# Mutating a minibinder against an mRNA interferase

Target, an mRNA interferase: MKRAEVWWINFDPSVGGEIRKQRPAVIVSNDAANRFLNRVQVVPLTSSTGKLYPSEAYVTYRSNRSKAMADQLTTVSKKRLIKKSGALSPADMERVAQAVATQLDL

Starting design, a 91-residue minibinder: SYKNKDVEIKADKTGDTLKIRVKNKSKTDWAAIEFFKGDKEYGVLLVDAKETKIAKNINAKKIKKVSISVYAKNGDFIDIVDLDFYEYLLQ

In silico complex, binder last:
């Protein structure tokens, strides 16, 4: 589990049944923390790429344009990471990092 | 029902309730089957190589689209196809 990897993540473990609220999200936490801690910080991705708000970034995921929503930056337990589904490019990670900085006024 | 070289999807509707069966025929690749309510994500089934999953008690009224994504074991993206749910799975 490394920075820039995209994973399918279970954001709502209380949802029963066979269809789950799992979403792809990119790991934005640094790799020392990712190796040492039992949790990571992630930014969810959506295929809904309409209007781009200041705390959002366009990225390429699954060979298509997706939107990273840094306003939904969150910490998740590593136990919630289900499947690795690629990684964002360094250029896209820079755009995501800028969106996170914007959201957090850094 | 829908099938391609990797997956088979069958939906059975009883009233407003769906039962969805997904069979992943790939020996090595896994799949994500995403369900959408119009333009909003409704949910997903992650289906391992050679796995069959059944999802029950699904509200049929607002599922409009299904996306099928296929990934290599290491997570590399292989392919995606979008289906109109009513046209391909209930007809």
């Amino acid at each position: 589990m490394k920075r820039a990897e995209v994973w399918w993540i279970n954001f709502d473990p209380s949802v029963g049944g066979e269809i789950r609220k799992q979403r792809p999200a990119v790991i934005v936490s640094n790799d020392a923390a990712n190796r040492f801690l039992n949790r990571v910080q992630v930014v969810p991705l959506t295929s809904s790429t309409g209007k781009l708000y200041p705390s959002e970034a366009y990225v390429t995921y699954r060979s298509n344009r997706s939107k990273a929503m840094a306003d939904q930056l969150t910490t998740v337990s590593k136990k919630r990471l289900i499947k690795k589904s690629g990684a964002l490019s360094p250029a896209d990670m820079e755009r995501v990092a800028q969106a996170v900085a914007t959201q957090l006024d850094l | 029902s829908y099938k391609n070289k990797d997956v088979e999807i069958k939906a059975d509707k009883t009233g407003d309730t769906l039962k969805i069966r997904v069979k992943n025929k790939s020996k090595t690749d896994w799949a994500a089957i995403e369900f959408f309510k119009g333009d909003k994500e409704y949910g997903v089934l992650l289906v391992d190589a050679k796995e069959t999953k059944i999802a029950k008690n699904i509200n049929a009224k607002k599922i409009k689209k299904v996306s099928i994504s296929v990934y290599a074991k290491n997570g590399d993206f292989i392919d995606i196809v979008d289906l109109d749910f009513y046209e391909y799975l209930l007809q």

The site combined strand residues of the target, including Trp8, Gln22 and Ile82 through Gly86, with loops carrying Glu18, Ile19, Arg20 and Arg62. The binder met it mainly with its own strands. Binder residues Trp30, Ala32, Glu34, Val44 and Leu46 gathered around the target's Trp8, while Phe35, Tyr42, Leu45, Ala55 and Ile58 lay against the target's Ile19. The target's Arg62 was met by the binder's Glu34, Ser69, Tyr71 and Phe77.

Every structure and every shift in binding described here came from computation, and none was checked by experiment. Each mutant was built from the running best, initially the starting design, and compared with it. All mutations were in the binder.

## Phe35His/Leu45Phe/Ser69Phe

Predicted binding was far weaker for Phe35His/Leu45Phe/Ser69Phe, and the mutant was dropped. Phe35 on strand 3 and Leu45 on strand 4 had both packed against the target's Ile19, and Ser69 on strand 6 had hydrogen-bonded to the target's Arg62. The mutant could not be placed reliably on the target. A more polar ring at 35, extra bulk at 45 and the loss of the hydroxyl at 69 were all possible causes.

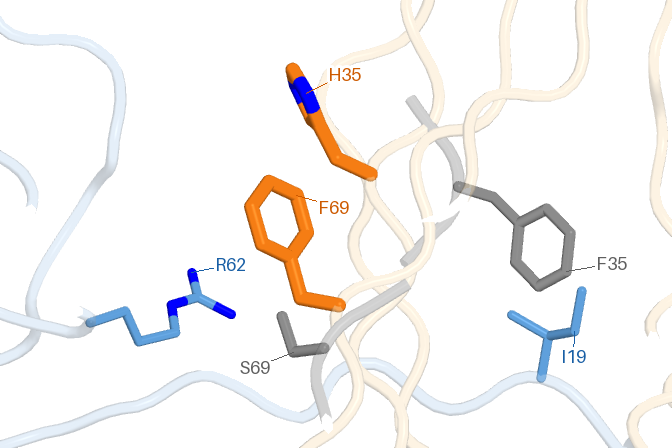
Ser69Phe and Phe35His, laid onto the earlier design's pose near the target's Ile19 and Arg62, with old side chains in gray, new ones in orange and target residues in blue. Here and below, any dashes link polar atoms that lie close in one sampled model; the text counts only contacts that most of the models share.

## Lys56Arg

Lys56Arg left predicted binding essentially unchanged, so the starting design remained the running best. This strand 5 residue hydrogen-bonded to the target's Glu18 through its backbone, and arginine did the same. A main-chain bond depends little on which positive side chain is attached, which probably explained the indifference.

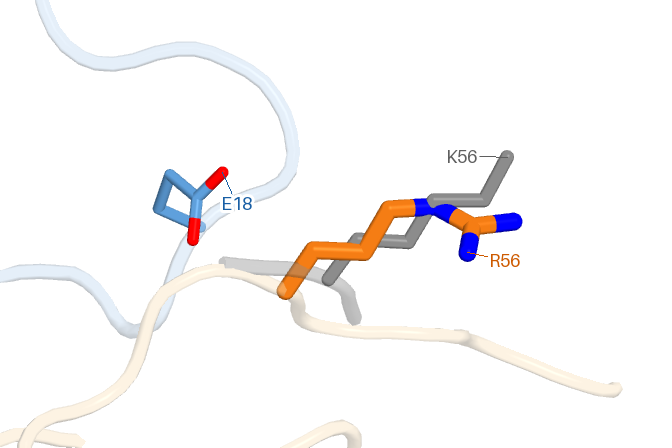
Lys56Arg beside the target's Glu18.

## Glu34Thr/Asn74Phe/Phe77Val

With Glu34Thr/Asn74Phe/Phe77Val, the modelled interface deteriorated sharply, and nothing was kept. Glu34 on strand 3 had rested on the target's Trp8 and formed a salt bridge with its Arg62. Threonine, short and uncharged, lost the bridge and only grazed Trp8. In the binder's loops, position 74 stayed marginal to the target's Lys84, and Val77 still packed against Arg62.

Elsewhere, the binder's Tyr42 and Leu45 came off the target's Ile19. New contacts from binder Glu41 to target Ser47 and from binder Ile80 to Arg62 evidently did not compensate. The missing salt bridge was a plausible cause, though it was not tested alone.

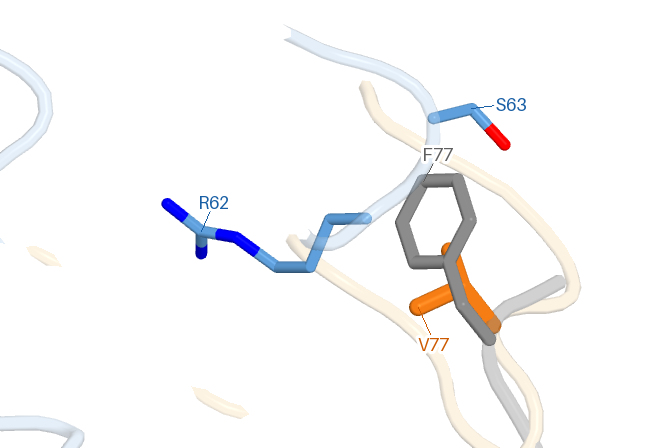
Phe77Val with the target's Arg62 and Ser63.

## Tyr71Phe

Tyr71Phe was predicted to strengthen binding, and it became the running best. On strand 6, tyrosine had hydrogen-bonded to the target's Tyr61 and Arg62 while packing against Arg62 and Ser85. Phenylalanine gave up the hydrogen bonds and kept the packing, and the binder's Ile80 now settled against Arg62 as well.

Why might removing hydrogen bonds help? A hydroxyl must shed water to enter an interface, and its new bonds do not always repay that cost. The ring appeared to be the useful part of this residue.

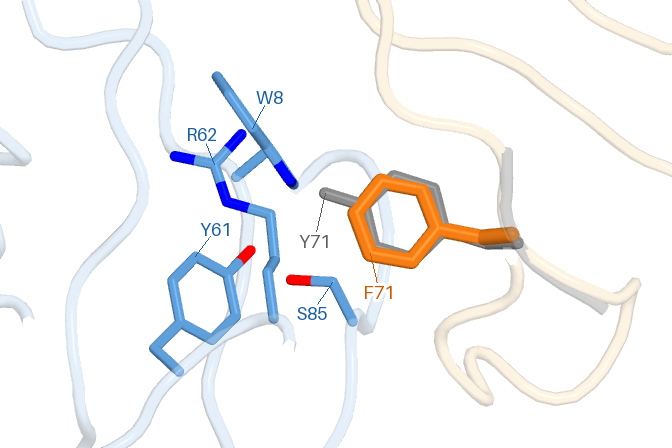
Tyr71Phe among the target's Trp8, Tyr61, Arg62 and Ser85.

## Asn74Asp

Asn74Asp made no appreciable difference to predicted binding and was not retained. This loop residue only brushed the target's Lys84, before and after. A negative charge near a lysine might seem useful, but no salt bridge formed.

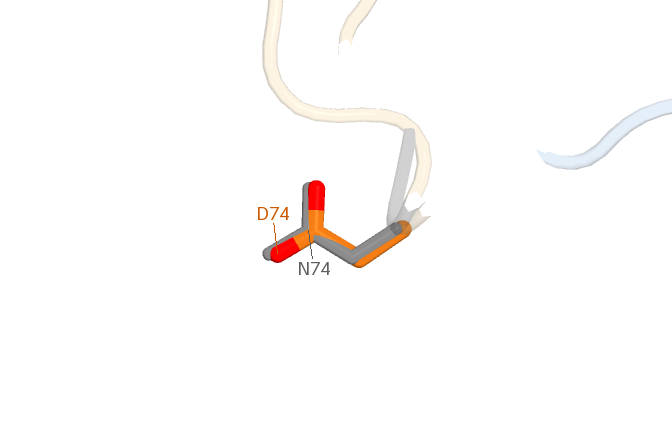
Asn74Asp, with no target residue close enough to be drawn.

## Glu41Asp/Tyr42Thr/Ala55His

Predicted binding held level with Glu41Asp/Tyr42Thr/Ala55His, and the running best stood. On strand 4, Glu41 had hydrogen-bonded to the target's Thr46, whereas the shorter aspartate just reached the target's Arg23. Thr42 kept only a trace of tyrosine's contact with the target's Ile19. On strand 5, His55 stayed against Ile19 but lost alanine's contact with the target's Glu18.

The backbone hydrogen bond between binder Val44 and target Arg20 also disappeared. The contacts did not explain why these losses cost so little.

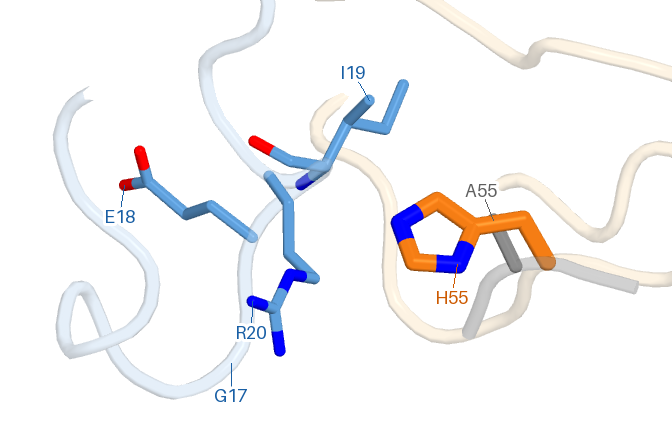
Ala55His beside the target's Gly17, Glu18, Ile19 and Arg20.

## Glu8Phe/Ala55Val/Gly75Glu

Glu8Phe/Ala55Val/Gly75Glu brought a predicted loss and was discarded. Binder position 8, on strand 1, had no lasting contact with the target in either form, and Val55 packed against the target's Glu18 and Ile19 as alanine had.

The clearest difference was in a binder loop, where Gly75 had made a backbone-to-backbone hydrogen bond with the target's Gly86. Glutamate replaced it with packing and a salt bridge to the target's Lys84. The binder's Glu41 also traded its bond to target Thr46 for a salt bridge to target Arg23. Glycine may have allowed a backbone shape worth more than the new charge pairs, although the other mutations could have contributed.

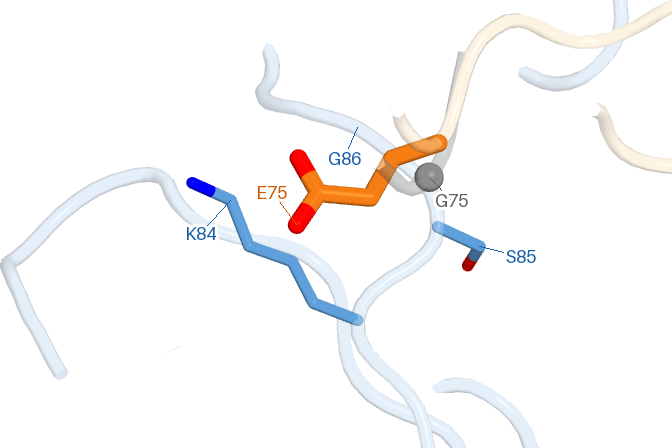
Gly75Glu with the target's Lys84, Ser85 and Gly86.

## Glu34Arg/Phe35Trp/Phe71Leu

A large predicted loss followed Glu34Arg/Phe35Trp/Phe71Leu, which was set aside. No dependable bound arrangement emerged. Arginine at 34 put a positive charge where glutamate had paired with the target's Arg62. Tryptophan enlarged the side chain that had met the target's Ile19, and leucine removed the flat ring from the target's Arg62 and Ser85. Charge repulsion was a natural suspect, but the effects could not be separated.

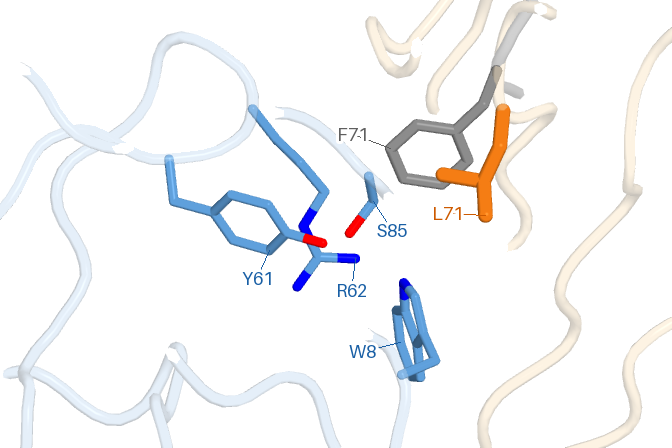
Phe71Leu, laid onto the earlier design's pose, with the target's Trp8, Tyr61, Arg62 and Ser85.

## Ile80Leu

For Ile80Leu, predicted binding was about the same, and isoleucine stayed. On strand 7, Ile80 had packed against the target's Arg62, whereas leucine made only glancing contact with the target's Asn64. The packing at this position therefore seemed to contribute little.

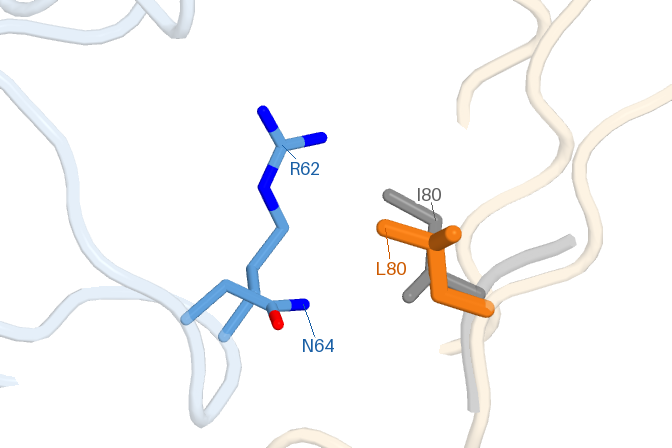
Ile80Leu near the target's Arg62 and Asn64.

## Ala32Asp

Ala32Asp was predicted to weaken binding severely and was rejected. The methyl group of Ala32, on strand 3, had sat against the target's Trp8. With aspartate there, the complex could not be modelled with confidence. This single change probably forced a larger, charged group into a snug spot against the indole ring, where it would be poorly hydrated.

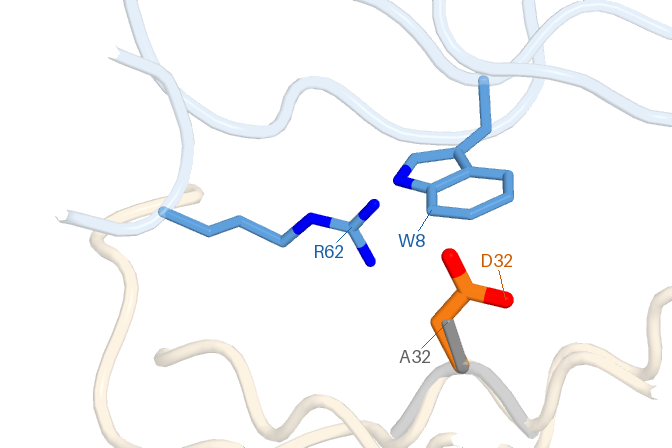
Ala32Asp, laid onto the earlier design's pose, by the target's Trp8 and Arg62.

## Glu34Arg/Asp39Ser/Phe71Arg

Predicted binding was greatly reduced by Glu34Arg/Asp39Ser/Phe71Arg, and the running best was unaffected. The mutant had no well-defined position on the target. Asp39, in a loop, had scarcely reached the target's Ser48, but Glu34 and Phe71 had both engaged the target's Arg62. Surrounding that arginine with more arginines would be expected to repel it, besides removing a salt bridge and an aromatic contact.

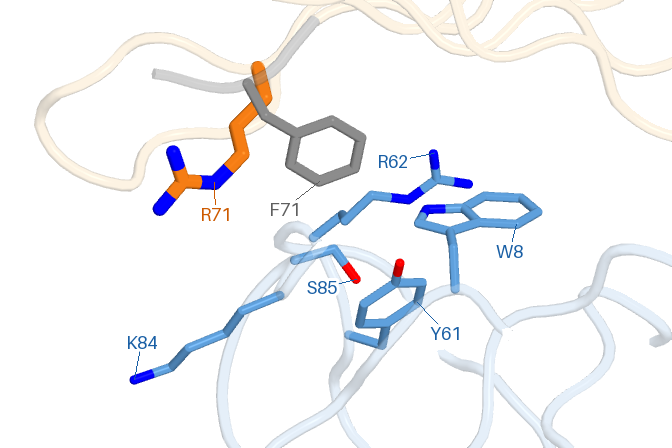
Phe71Arg with the target's Trp8, Tyr61, Arg62, Lys84 and Ser85.

## Ile80Asp

The modelled interface neither improved nor deteriorated with Ile80Asp, so the mutation was not adopted. Like leucine, aspartate left the target's Arg62 and lightly touched its Asn64, forming no salt bridge. The tolerance of both a nonpolar and a charged replacement suggested that position 80 lay at the rim of the interface.

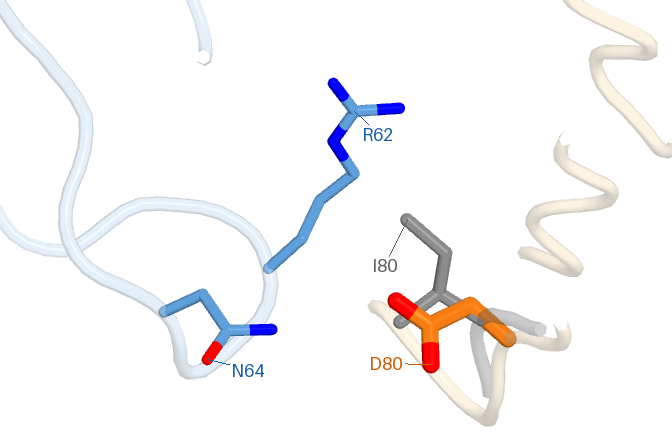
Ile80Asp near the target's Arg62 and Asn64.

## Leu45Gly

Leu45Gly made predicted binding much weaker and went no further. Leucine had supplied a nonpolar surface for the target's Ile19, and without it no trustworthy complex was obtained. Since this mutation stood alone, position 45 clearly mattered to the prediction. Glycine may have left a cavity beside Ile19, loosened strand 4, or both.

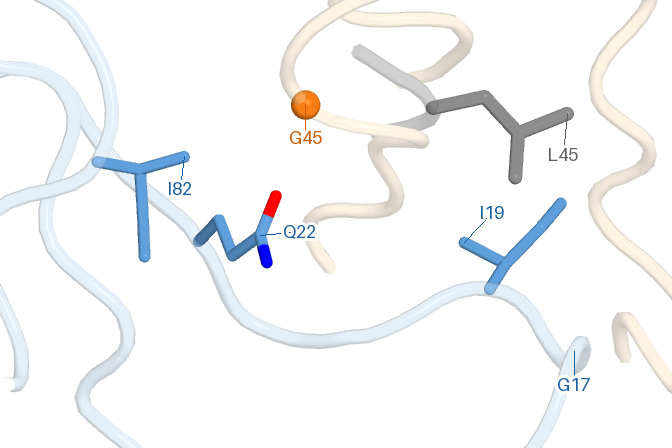
Leu45Gly, laid onto the earlier design's pose, with the target's Gly17, Ile19, Gln22 and Ile82.

## Glu34Gln/Phe36Gln/Leu45Asn

The modelled interface deteriorated badly with Glu34Gln/Phe36Gln/Leu45Asn, and the mutant was abandoned. Its placement on the target was uncertain. Gln34 kept glutamate's length but lacked the charge that had paired with the target's Arg62. Phe36, on strand 3, had been only in slight contact with the target's Ser47. Asn45 offered a polar amide to the target's nonpolar Ile19. The changes at 34 and 45 seemed the likelier causes, without either being isolated.

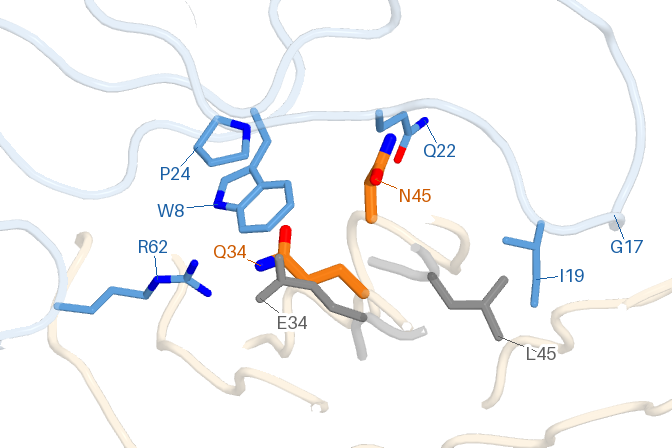
Glu34Gln and Leu45Asn, laid onto the earlier design's pose, with target residues including Trp8, Ile19, Gln22 and Arg62.

## Ala32Met

Ala32Met produced a large predicted loss, so alanine was kept. Where Ala32 had fitted against the target's Trp8, methionine left no credible bound structure. Methionine is nonpolar and often packs well on aromatic rings, so charge could not explain both this result and the one with aspartate. The simplest shared explanation was lack of room.

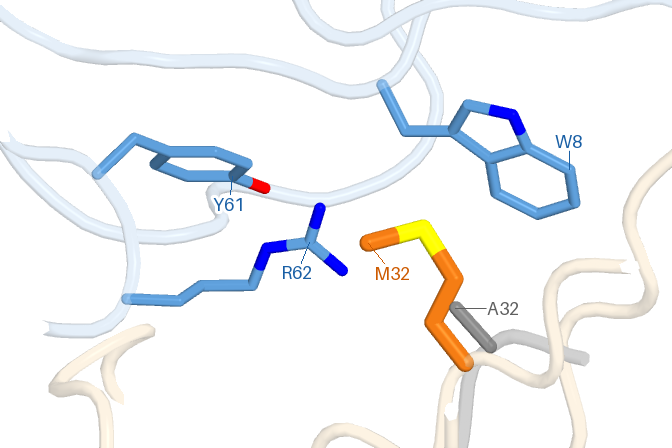
Ala32Met with the target's Trp8, Tyr61 and Arg62.

## Val44Thr/Leu45Met/Ile54Val

Predicted binding was improved by Val44Thr/Leu45Met/Ile54Val, which joined Tyr71Phe in the new running best. On strand 4, Thr44 preserved valine's packing on the target's Trp8 and Gln22 and its backbone bond to the target's Arg20. It also added hydrogen bonds with Gln22, including to that residue's backbone. Threonine has nearly the shape of valine, so it could plausibly offer a hydroxyl without spoiling the fit.

The long, flexible Met45 stayed on the target's Ile19 and extended to its Glu18. Val54, on strand 5, just touched Glu18, where isoleucine had made no steady contact. The binder's Lys53 gained packing and a salt bridge with Glu18, while its Ala55 withdrew from that residue. Binder Glu41 switched from target Thr46 to a salt bridge with target Arg23. The credit belonged to the set as a whole.

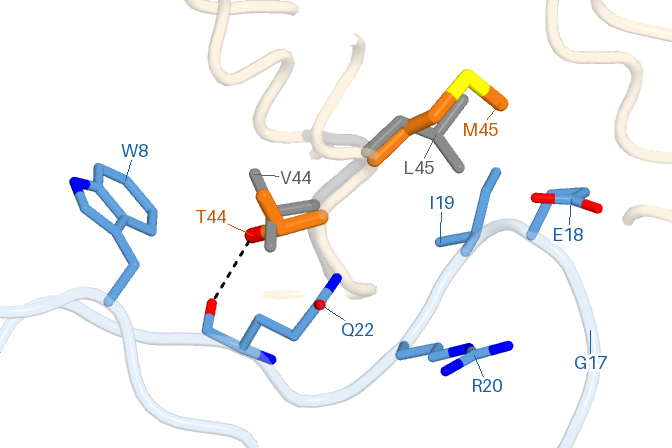
Val44Thr and Leu45Met with target residues including Trp8, Glu18, Ile19, Arg20 and Gln22.

## Met45Asn/Lys53Asn/Ser69Trp

Met45Asn/Lys53Asn/Ser69Trp was predicted to weaken binding drastically, and none of it was carried forward. The mutant found no convincing seat on the target. Asn45 removed the nonpolar side chain from the target's Glu18 and Ile19, and Asn53 removed the positive partner of Glu18. Trp69 put a bulky ring where serine had hydrogen-bonded to the target's Arg62. Any of these could have been responsible.

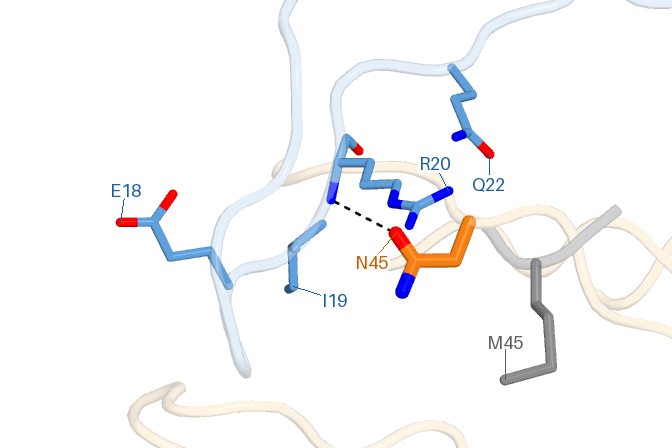
Met45Asn beside the target's Glu18, Ile19, Arg20 and Gln22.

## Leu46Ile/Asp79Ser/Ile80Leu

No clear predicted gain or loss came from Leu46Ile/Asp79Ser/Ile80Leu, and the running best held. On strand 4, Ile46 kept leucine's packing against the target's Trp8, Gln22 and Ile82 and also reached its Lys83. Position 79, on strand 7, had no persistent target contact either way. Leu80 again exchanged the target's Arg62 for a faint touch on its Asn64. Either branched nonpolar side chain appeared to serve at 46.

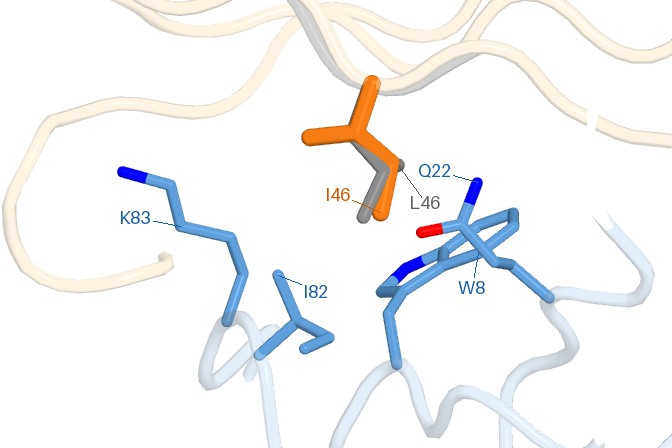
Leu46Ile with the target's Trp8, Gln22, Ile82 and Lys83.

## Phe36Tyr/Glu41Gly/Phe77Leu

With Phe36Tyr/Glu41Gly/Phe77Leu, predicted binding was much as before, and the mutations were not kept. Tyr36 lost phenylalanine's slight contact with the target's Ser47. Gly41 gave up packing and the salt bridge with the target's Arg23, but its backbone hydrogen-bonded to the target's Lys21. Leu77 stayed against the target's Arg62 while losing the contact Phe77 had by then made with Ser63. The binder's Asp39 gained a hydrogen bond to the target's Ser48. Either the lost contacts were minor or the new ones offset them.

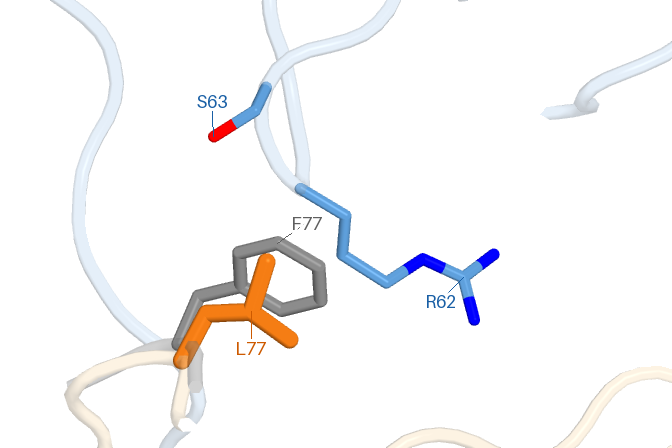
Phe77Leu with the target's Arg62 and Ser63.

## The resulting design

The best design overall carried Val44Thr/Leu45Met/Ile54Val/Tyr71Phe. Its predicted binding was far stronger than that of the starting design, and its interface was modelled with confidence.

Final sequence: SYKNKDVEIKADKTGDTLKIRVKNKSKTDWAAIEFFKGDKEYGTMLVDAKETKVAKNINAKKIKKVSISVFAKNGDFIDIVDLDFYEYLLQ

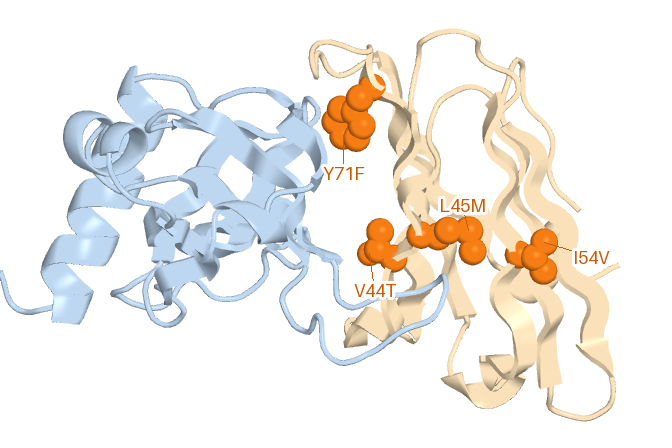
The whole final complex, with the target in pale blue, the binder in pale orange and the side chains that differ from the start as orange spheres.

## What this target wanted from a binder

At the target's Trp8, the predictions favored close, largely nonpolar packing. That meant a very small alanine at binder position 32, leucine or isoleucine at 46, and the untested Trp30 alongside. At the target's Glu18 to Gln22 stretch, they favored leucine or methionine at binder position 45 against Ile19. The preferred combination also included Thr44 bonding to the target's backbone and Lys53 pairing with Glu18.

Around the target's Arg62, the predictions favored phenylalanine over tyrosine at binder position 71. They also supported keeping the acidic Glu34 and the small Ser69, as well as Phe35 by the target's Ile19 and Gly75 by its Gly86, although these were only ever changed in combinations. Binder positions 41, 56 and 80 were forgiving.

The clearest things to avoid were a larger side chain at binder position 32 and glycine at 45. Combinations that made position 45 polar, removed the acid at 34 or brought positive charge toward the target's Arg62 were also strongly disfavored. Extra hydrogen bonds and salt bridges did not by themselves ensure stronger predicted binding.